# Nanobody variants against a Bacteroidaceae ASCH domain

A proline in a surface loop is the landmark of this site on an ASCH domain-containing protein from Bacteroidaceae. Around it lie aromatic and charged side chains from neighbouring helices and strands.

Target sequence: MNILLYADIPGLPEYVLLTRKAVTVPAIGDRLRINADRLACKFSRQVLEETPACHCFERNERTESMSVGDFLKECELAVSRREWSYEGGTPCCTLDVEVVEW

Starting nanobody (VHH): AVQLQASGGGFVQPGGSLRLSCAASGFTFKNYIFGWFRQAPGKEREFVSAIVRNPDFIYYADSVKGRFTISRDNSKNTVYLQMNSLRAEDTATYYCAATNKKSYSLLDENRYHYWGQGTQVTVSS

The two are predicted to dock like this:
């Protein structure tokens, strides 16, 4: 059984595909880290690498000088909401996330 | 209503260039994501390129990267696809498409809610 697991990072043009092969999904309140370099989807890695962190997160000198991908490697996220979609043949779960620390 | 009109197709020799245009009307142009797709006879429609913001987020299929350039001119409500170094395998009907909704993938034709009529590109000797 495979679940398509995504993260919704406000400011990005699309959801971030975390894995196509999730067996379970994080619960609300769970902590997670996203390593952009290890994502299987090339397109998701490209989006994260090419998007300035200040487009999605608090604007300051640091976030103006790094990508979303770089920022995510330094921060911890908490799952705030889960949305399920069964429109295709494979269940999709999209996680809303909040930055806990960075 | 949103309307898209693609134009600029034609016949060209291998190695040549064409510029496709997609004129948009009926909406706030700058808030939309635009994509180009193509379909050769007997094949499924495939992603070519997308532009999310001018010029910040531009994406290309690997088969066209380095040869094609997508751009947009918000003052003219027009998206362009500059196609250089054309090859026989680029022969297809090219479609422009648009959406204002965030979704799962820019490469998925099903996320695009508005489609133009196709324009034919034929690359042959």
């Amino acid at each position: 059984m495979n679940i398509l697991l995504y993260a919704d990072i406000p400011g990005l043009p699309e959801y971030v595909l975390l894995t196509r092969k999730a067996v379970t999904v994080p619960a609300i309140g769970d902590r997670l880290r996203i390593n952009a370099d290890r994502l299987a989807c090339k397109f998701s890695r490209q989006v994260l690498e090419e998007t300035p962190a200040c487009h999605c997160f608090e604007r300051n000198e640091r976030t103006e000088s790094m990508s979303v991908g770089d920022f995510l490697k330094e921060c911890e996220l908490a799952v705030s909401r889960r949305e399920w979609s069964y429109e295709g043949g494979t269940p999709c779960c999209t996680l809303d996330v909040e930055v806990v620390e960075w | 209503a949103v309307q898209l009109q693609a134009s600029g197709g034609g016949f060209v020799q291998p190695g040549g260039s064409l510029r496709l245009s997609c004129a948009a009307s009926g909406f706030t142009f700058k808030n939309y994501i635009f994509g180009w797709f193509r379909q050769a006879p007997g094949k499924e429609r495939e992603f070519v390129s997308a532009i999310v913001r001018n010029p910040d987020f531009i994406y290309y299929a690997d088969s066209v990267k380095g040869r094609f350039t997508i751009s947009r001119d918000n003052s003219k409500n027009t998206v362009y696809l500059q196609m250089n170094s054309l090859r026989a395998e680029d022969t297809a009907t090219y479609y422009c498409a648009a959406t204002n909704k965030k979704s799962y993938s820019l490469l998925d034709e099903n996320r695009y809610h508005y489609w133009g009529q196709g324009t034919q590109v034929t690359v042959s000797s």

All structures and outcomes here are computed, and none is measured. Numbering runs sequentially along each chain, without an antibody scheme. Each round is built on and compared with the reference, the best design so far. The first reference is the starting nanobody, which has no reliable predicted pose.

## Round 1: Ser103Pro

Ser103Pro, in CDR3, scores far above the start and becomes the reference. Pro103 rests against target Glu14 and forms a backbone-to-backbone hydrogen bond with target Tyr15. Proline restricts backbone rotation, so it may hold CDR3 in a shape suited to this pairing.

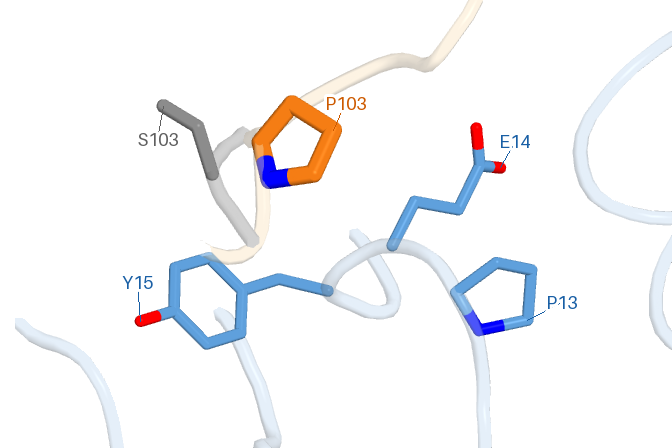
Ser103Pro beside target Pro13, Glu14 and Tyr15, with the old side chain gray, the new one orange and target residues blue. Each close-up shows one of several predicted models, with close polar atoms joined by dashes; the text follows the consensus of the predictions, so the two can differ.

## Round 2: Leu106Tyr/Leu107Phe

With Leu106Tyr/Leu107Phe in CDR3, the design ranks far lower and is dropped. In the reference, both leucines lie against target Phe43, and Leu106 also meets target Pro13 and makes a backbone hydrogen bond to Glu14. The variant cannot be placed confidently. The rings may be too bulky, though neither can be blamed alone.

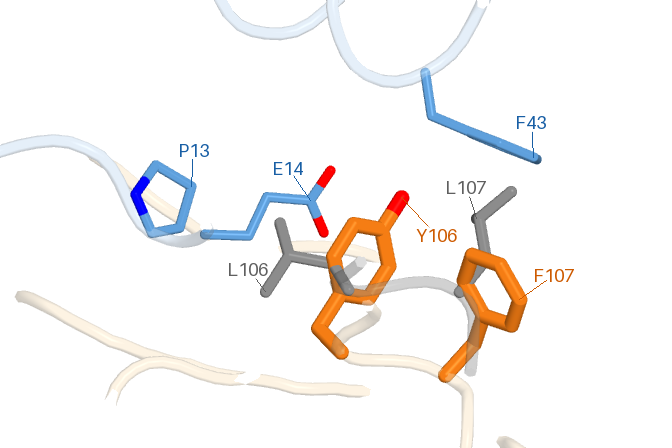
Leu106Tyr/Leu107Phe with target Pro13, Glu14 and Phe43.

## Round 3: Leu106Met/Leu107Arg

Leu106Met/Leu107Arg scores below the reference, so both leucines stay. Met106 keeps the old contacts and adds packing against target Glu14, Arg107 still meets target Phe43, and binder Phe57 reaches target Pro13. These contacts do not explain the decline, but placing a charge on a hydrophobic patch could be costly.

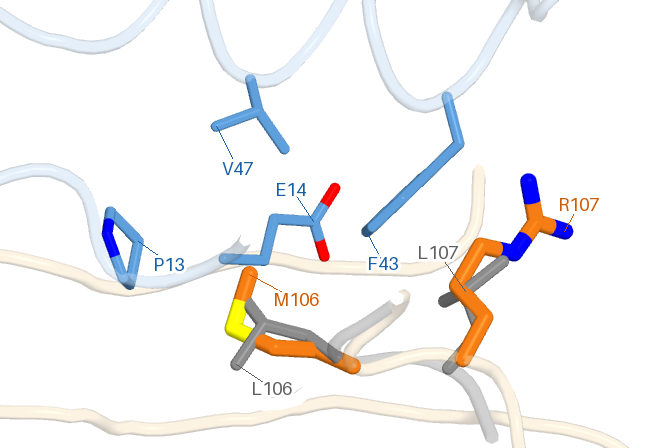
Leu106Met/Leu107Arg near target Pro13, Glu14, Phe43 and Val47.

## Round 4: Ile33Val/Tyr104Thr

The pair Ile33Val/Tyr104Thr ranks far lower and is not kept. Ile33, in CDR1, only grazes target Pro13, whereas Tyr104, in CDR3, nestles against target Tyr6 and Tyr15. With both shortened, no reliable pose remains. Loss of the aromatic ring seems the likelier cause, although the changes are not separated.

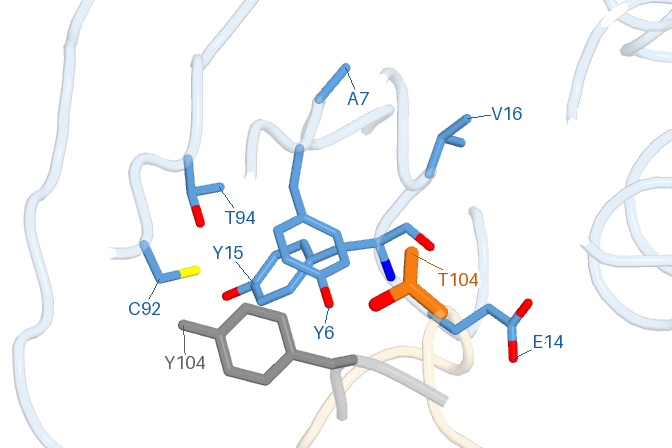
Tyr104Thr, laid onto the reference pose, among target residues including Tyr6, Tyr15 and Cys92.

## Round 5: Leu107Ile/Arg111Gln

Leu107Ile/Arg111Gln ranks far higher, and both CDR3 changes carry forward. Ile107 sits against target Phe43 as leucine does. Gln111 gives up arginine's salt bridge to target Glu87 and has no lasting contact, while binder Pro103 gains packing against target Pro13. Branched isoleucine may fit better, or CDR3 may settle better without the salt bridge; the credit belongs to the pair.

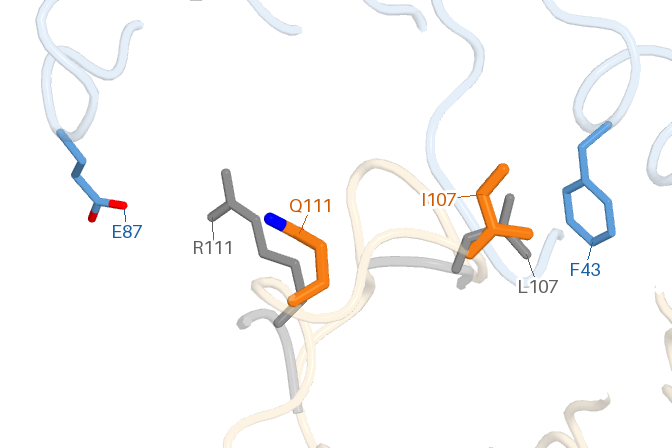
Leu107Ile/Arg111Gln with target Phe43 and Glu87.

## Round 6: Phe57Tyr/Leu106Met

Phe57Tyr/Leu106Met scores about level with the reference, which stands. In CDR2, Tyr57 keeps a ring against target His55 and adds a hydrogen bond to it. Met106 again adds packing against target Glu14, but binder Pro103 loses touch with target Pro13. Both replacements preserve approximate size and character, which may be why they are tolerated.

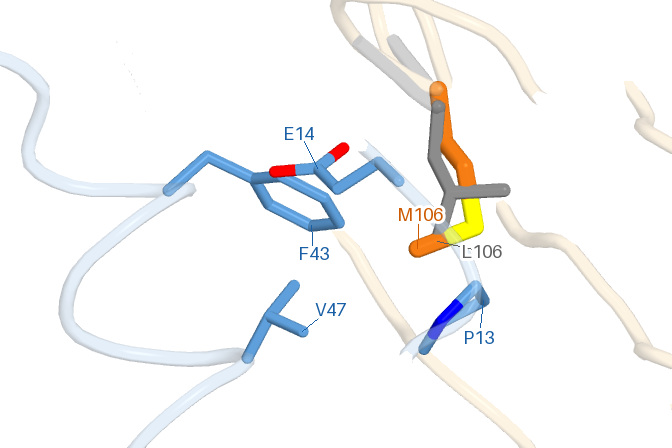
Leu106Met beside target Pro13, Glu14, Phe43 and Val47.

## Round 7: Lys102His

On its own, Lys102His ranks lower and is set aside. Lys102, in CDR3, forms a salt bridge with target Asp8 and hydrogen bonds to the backbone of target Ile9 and Leu12. Histidine retains only the packing along target Pro13, Glu14 and Tyr15. Shorter and mostly uncharged, it apparently cannot replace lysine's polar contacts in this setting.

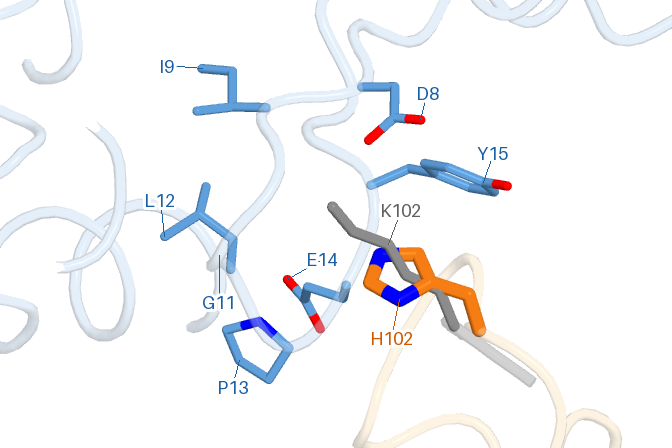
Lys102His with target Asp8, Ile9 and the loop from Gly11 to Tyr15.

## Round 8: Lys102Tyr/Pro103Arg

Lys102Tyr/Pro103Arg scores far below the reference and is discarded. The reference uses these positions to reach target Asp8 and follow the loop through Tyr15, but the variant has no dependable pose. Losing lysine's polar contacts and proline's rigidity together could explain this.

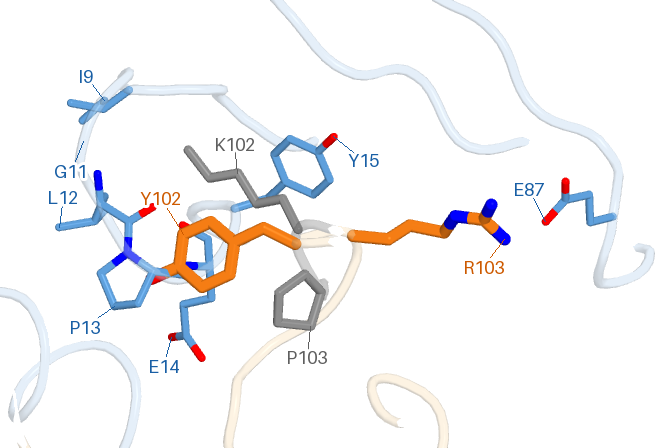
Lys102Tyr/Pro103Arg, laid onto the reference pose, near target Ile9, Gly11 to Tyr15, and Glu87.

## Round 9: Ile33Trp

Ile33Trp leaves the ranking essentially unchanged and is not adopted. Where isoleucine merely brushes target Pro13, tryptophan presses against it and hydrogen bonds to its backbone. There appears to be room for a large ring, but the added contacts bring no clear predicted benefit.

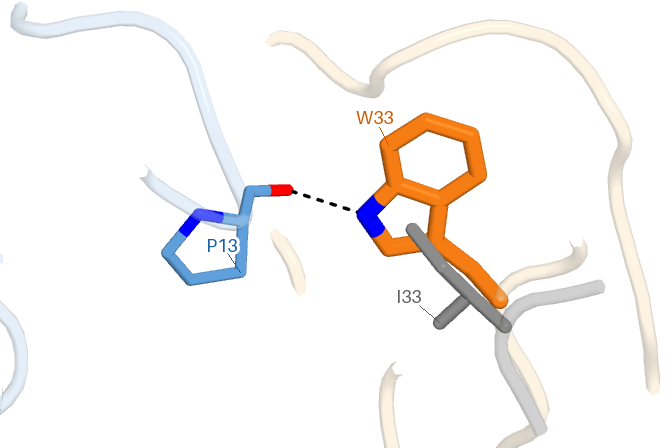
Ile33Trp next to target Pro13.

## Round 10: Tyr59Phe/Lys102His

The Tyr59Phe/Lys102His variant ranks lower, and the reference holds. Phe59, in CDR2, keeps tyrosine's packing against target Pro13, Phe43 and Val47 but lacks the hydroxyl that bonds to Thr51. His102 again forfeits lysine's polar contacts, and binder Tyr60 loses its backbone hydrogen bond to target Gln46. Since Lys102His alone also ranks lower, the hydroxyl's worth is unclear.

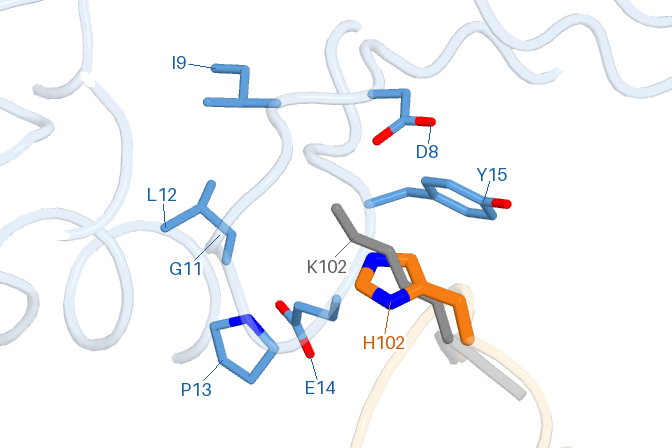
Lys102His alongside target Asp8, Ile9 and Gly11 to Tyr15.

## Round 11: Asp56Ser/Ile58Thr

Asp56Ser/Ile58Thr, in CDR2, ranks roughly even with the reference and is not retained. Neither residue at 56 makes a stable contact, and both at 58 only skim target Glu50. The side chains seem peripheral in this pose. Binder Tyr60 again loses its bond to target Gln46, here without evident cost.

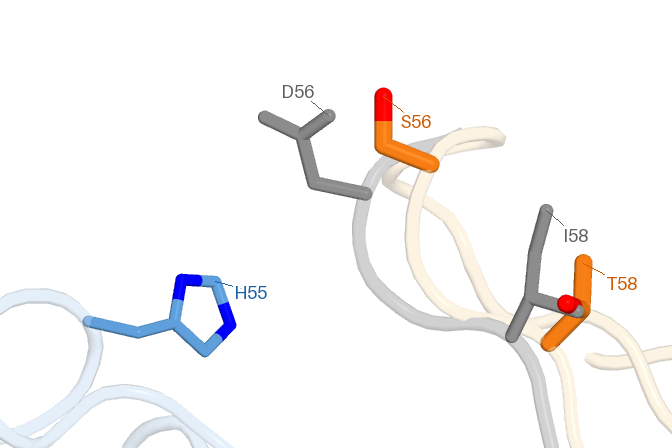
Asp56Ser/Ile58Thr with target His55.

## Round 12: Phe57Lys/Ile107Gln

With Phe57Lys/Ile107Gln, the design scores far below the reference and is dropped. Lys57 trades ring packing against target His55 for glancing contact with Thr51, Pro52 and His55. Gln107 still meets target Phe43, but binder Phe47 no longer does, and the hydrogen bonds from binder Tyr59 and Tyr60 disappear. Both changes replace hydrophobic side chains with polar ones, which plausibly loosens the wider interface.

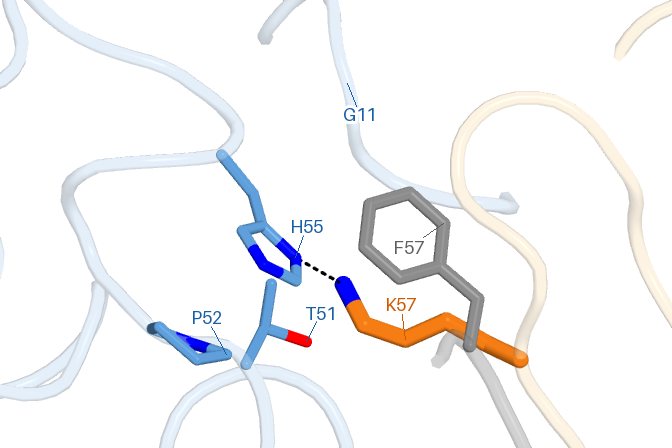
Phe57Lys near target Gly11, Thr51, Pro52 and His55.

## Round 13: Ile107Tyr

Ile107Tyr ranks lower, so isoleucine stays. Tyrosine also contacts target Phe43, but binder Phe47 and Tyr59 lose their hold on that ring, and Tyr60 loses its bond to target Gln46. Binder Phe57 picks up target Thr51. The larger side chain probably crowds its neighbours away from Phe43.

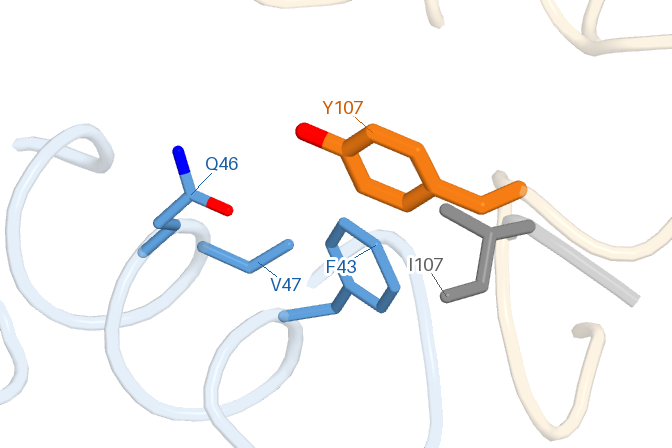
Ile107Tyr beside target Phe43, Gln46 and Val47.

## Round 14: Val52Ala/Ile107Arg

Val52Ala/Ile107Arg scores below the reference and is not kept. In CDR2, Val52 leans on target Pro13, which alanine hardly reaches. Arg107 maintains contact with target Phe43, binder Phe57 gains target Thr51, and binder Tyr60 loses its bond to target Gln46. Together with round 3, this suggests arginine suits position 107 poorly, though neither round isolates it.

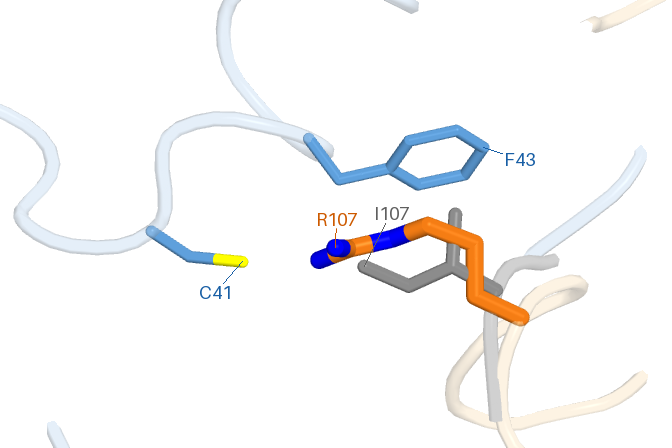
Ile107Arg with target Cys41 and Phe43.

## Round 15: Val52Gly/Lys102His

Val52Gly/Lys102His ranks higher and becomes the reference. Gly52 scarcely reaches target Pro13, but binder Ile33 now packs there, and binder Phe57 spreads onto target Gly11 and Leu12. His102 lacks lysine's bonds to target Asp8 and Ile9, yet keeps the one to Leu12 and the packing from Pro13 to Tyr15. Binder Pro103 loses its packing against target Pro13 and Glu14.

Only Val52Gly distinguishes this variant from round 7, so glycine makes the difference when histidine is present. Removing the valine side chain may let its neighbours close around the target loop. Gly52 with Lys102 remains untested.

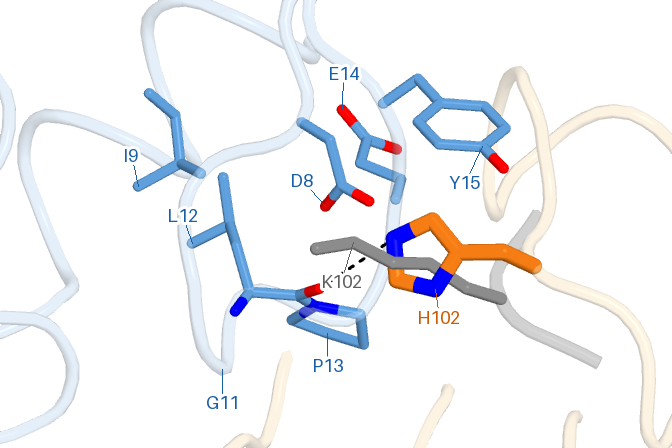
Lys102His near target Asp8, Ile9 and loop residues Gly11 to Tyr15.

## Round 16: Asp56Ala/Phe57Gly

The combination Asp56Ala/Phe57Gly ranks far lower and is discarded. In the reference, Asp56 now touches target His55, and Phe57 covers target Gly11, Leu12, Pro13, Thr51, His55 and Cys56. Ala56 makes no persistent contact and Gly57 only grazes His55, although binder Pro55 comes to rest against that histidine. The missing ring probably accounts for much of the drop.

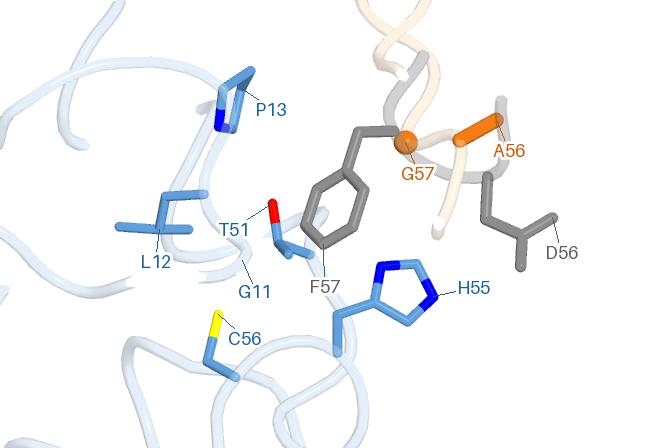
Asp56Ala/Phe57Gly with target Gly11 to Pro13, Thr51, His55 and Cys56.

## Round 17: Phe57Ser

Phe57Ser scores below the reference, and phenylalanine stays. Of the ring's broad contact, serine retains just a light touch on target Pro13. Binder Ile33 also loses its packing against Pro13, and Leu106 its packing against target Glu14, while Pro103 regains Pro13. This single change shows that position 57 matters, presumably because a ring fills the space between the target's loop and helix.

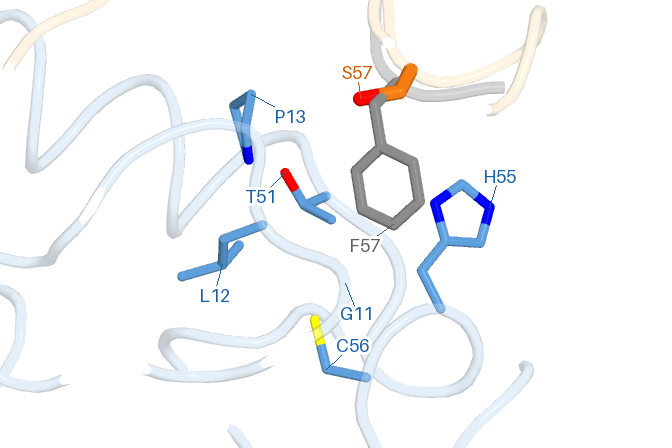
Phe57Ser among target Gly11 to Pro13, Thr51, His55 and Cys56.

## Final design: Val52Gly/Lys102His/Ser103Pro/Leu107Ile/Arg111Gln

The best design overall comes from round 15. It ranks far higher than the start and has a confidently predicted interface.

Final sequence: AVQLQASGGGFVQPGGSLRLSCAASGFTFKNYIFGWFRQAPGKEREFVSAIGRNPDFIYYADSVKGRFTISRDNSKNTVYLQMNSLRAEDTATYYCAATNKHPYSLIDENQYHYWGQGTQVTVSS

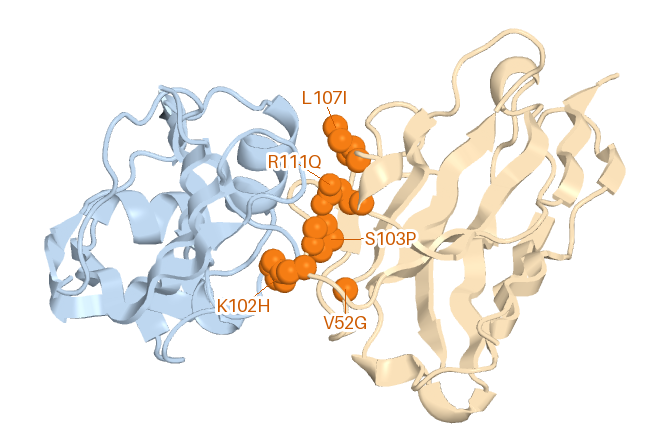
The final complex, with the target pale blue, the binder pale orange and side chains that differ from the start as orange spheres.

## What this target wants from a binder

The predictions favor a binder that encloses target Pro13 and Phe43. Along the target loop, they favor proline at binder position 103, pairing with the backbone of target Tyr15, and probably an aromatic at 104 against target Tyr6, Tyr15 and Cys92. At binder position 102, lysine ranks above histidine when Val52 is present, while histidine serves well with Gly52.

In CDR2, the models prefer an aromatic ring at 57, with glycine at 52 apparently giving it room. Binder Tyr59 spans target Pro13, Phe43 and Val47. Around target Phe43, medium-sized hydrophobic side chains fare best: leucine or methionine at 106 and isoleucine at 107, alongside framework Phe47. Framework Asp62 and Lys65 form modelled salt bridges with target Lys42 and Glu50, though no round tests them.

The predictions disfavor small or charged residues at 57 and a bulky ring at 107. Paired changes also caution against polar residues at 107, a ring at 106 and shortening 104. Extra bonds alone do not ensure better predicted binding: new hydrogen bonds at 33 and 57 come with no clear gain, and the best design does without salt bridges to target Asp8 and Glu87.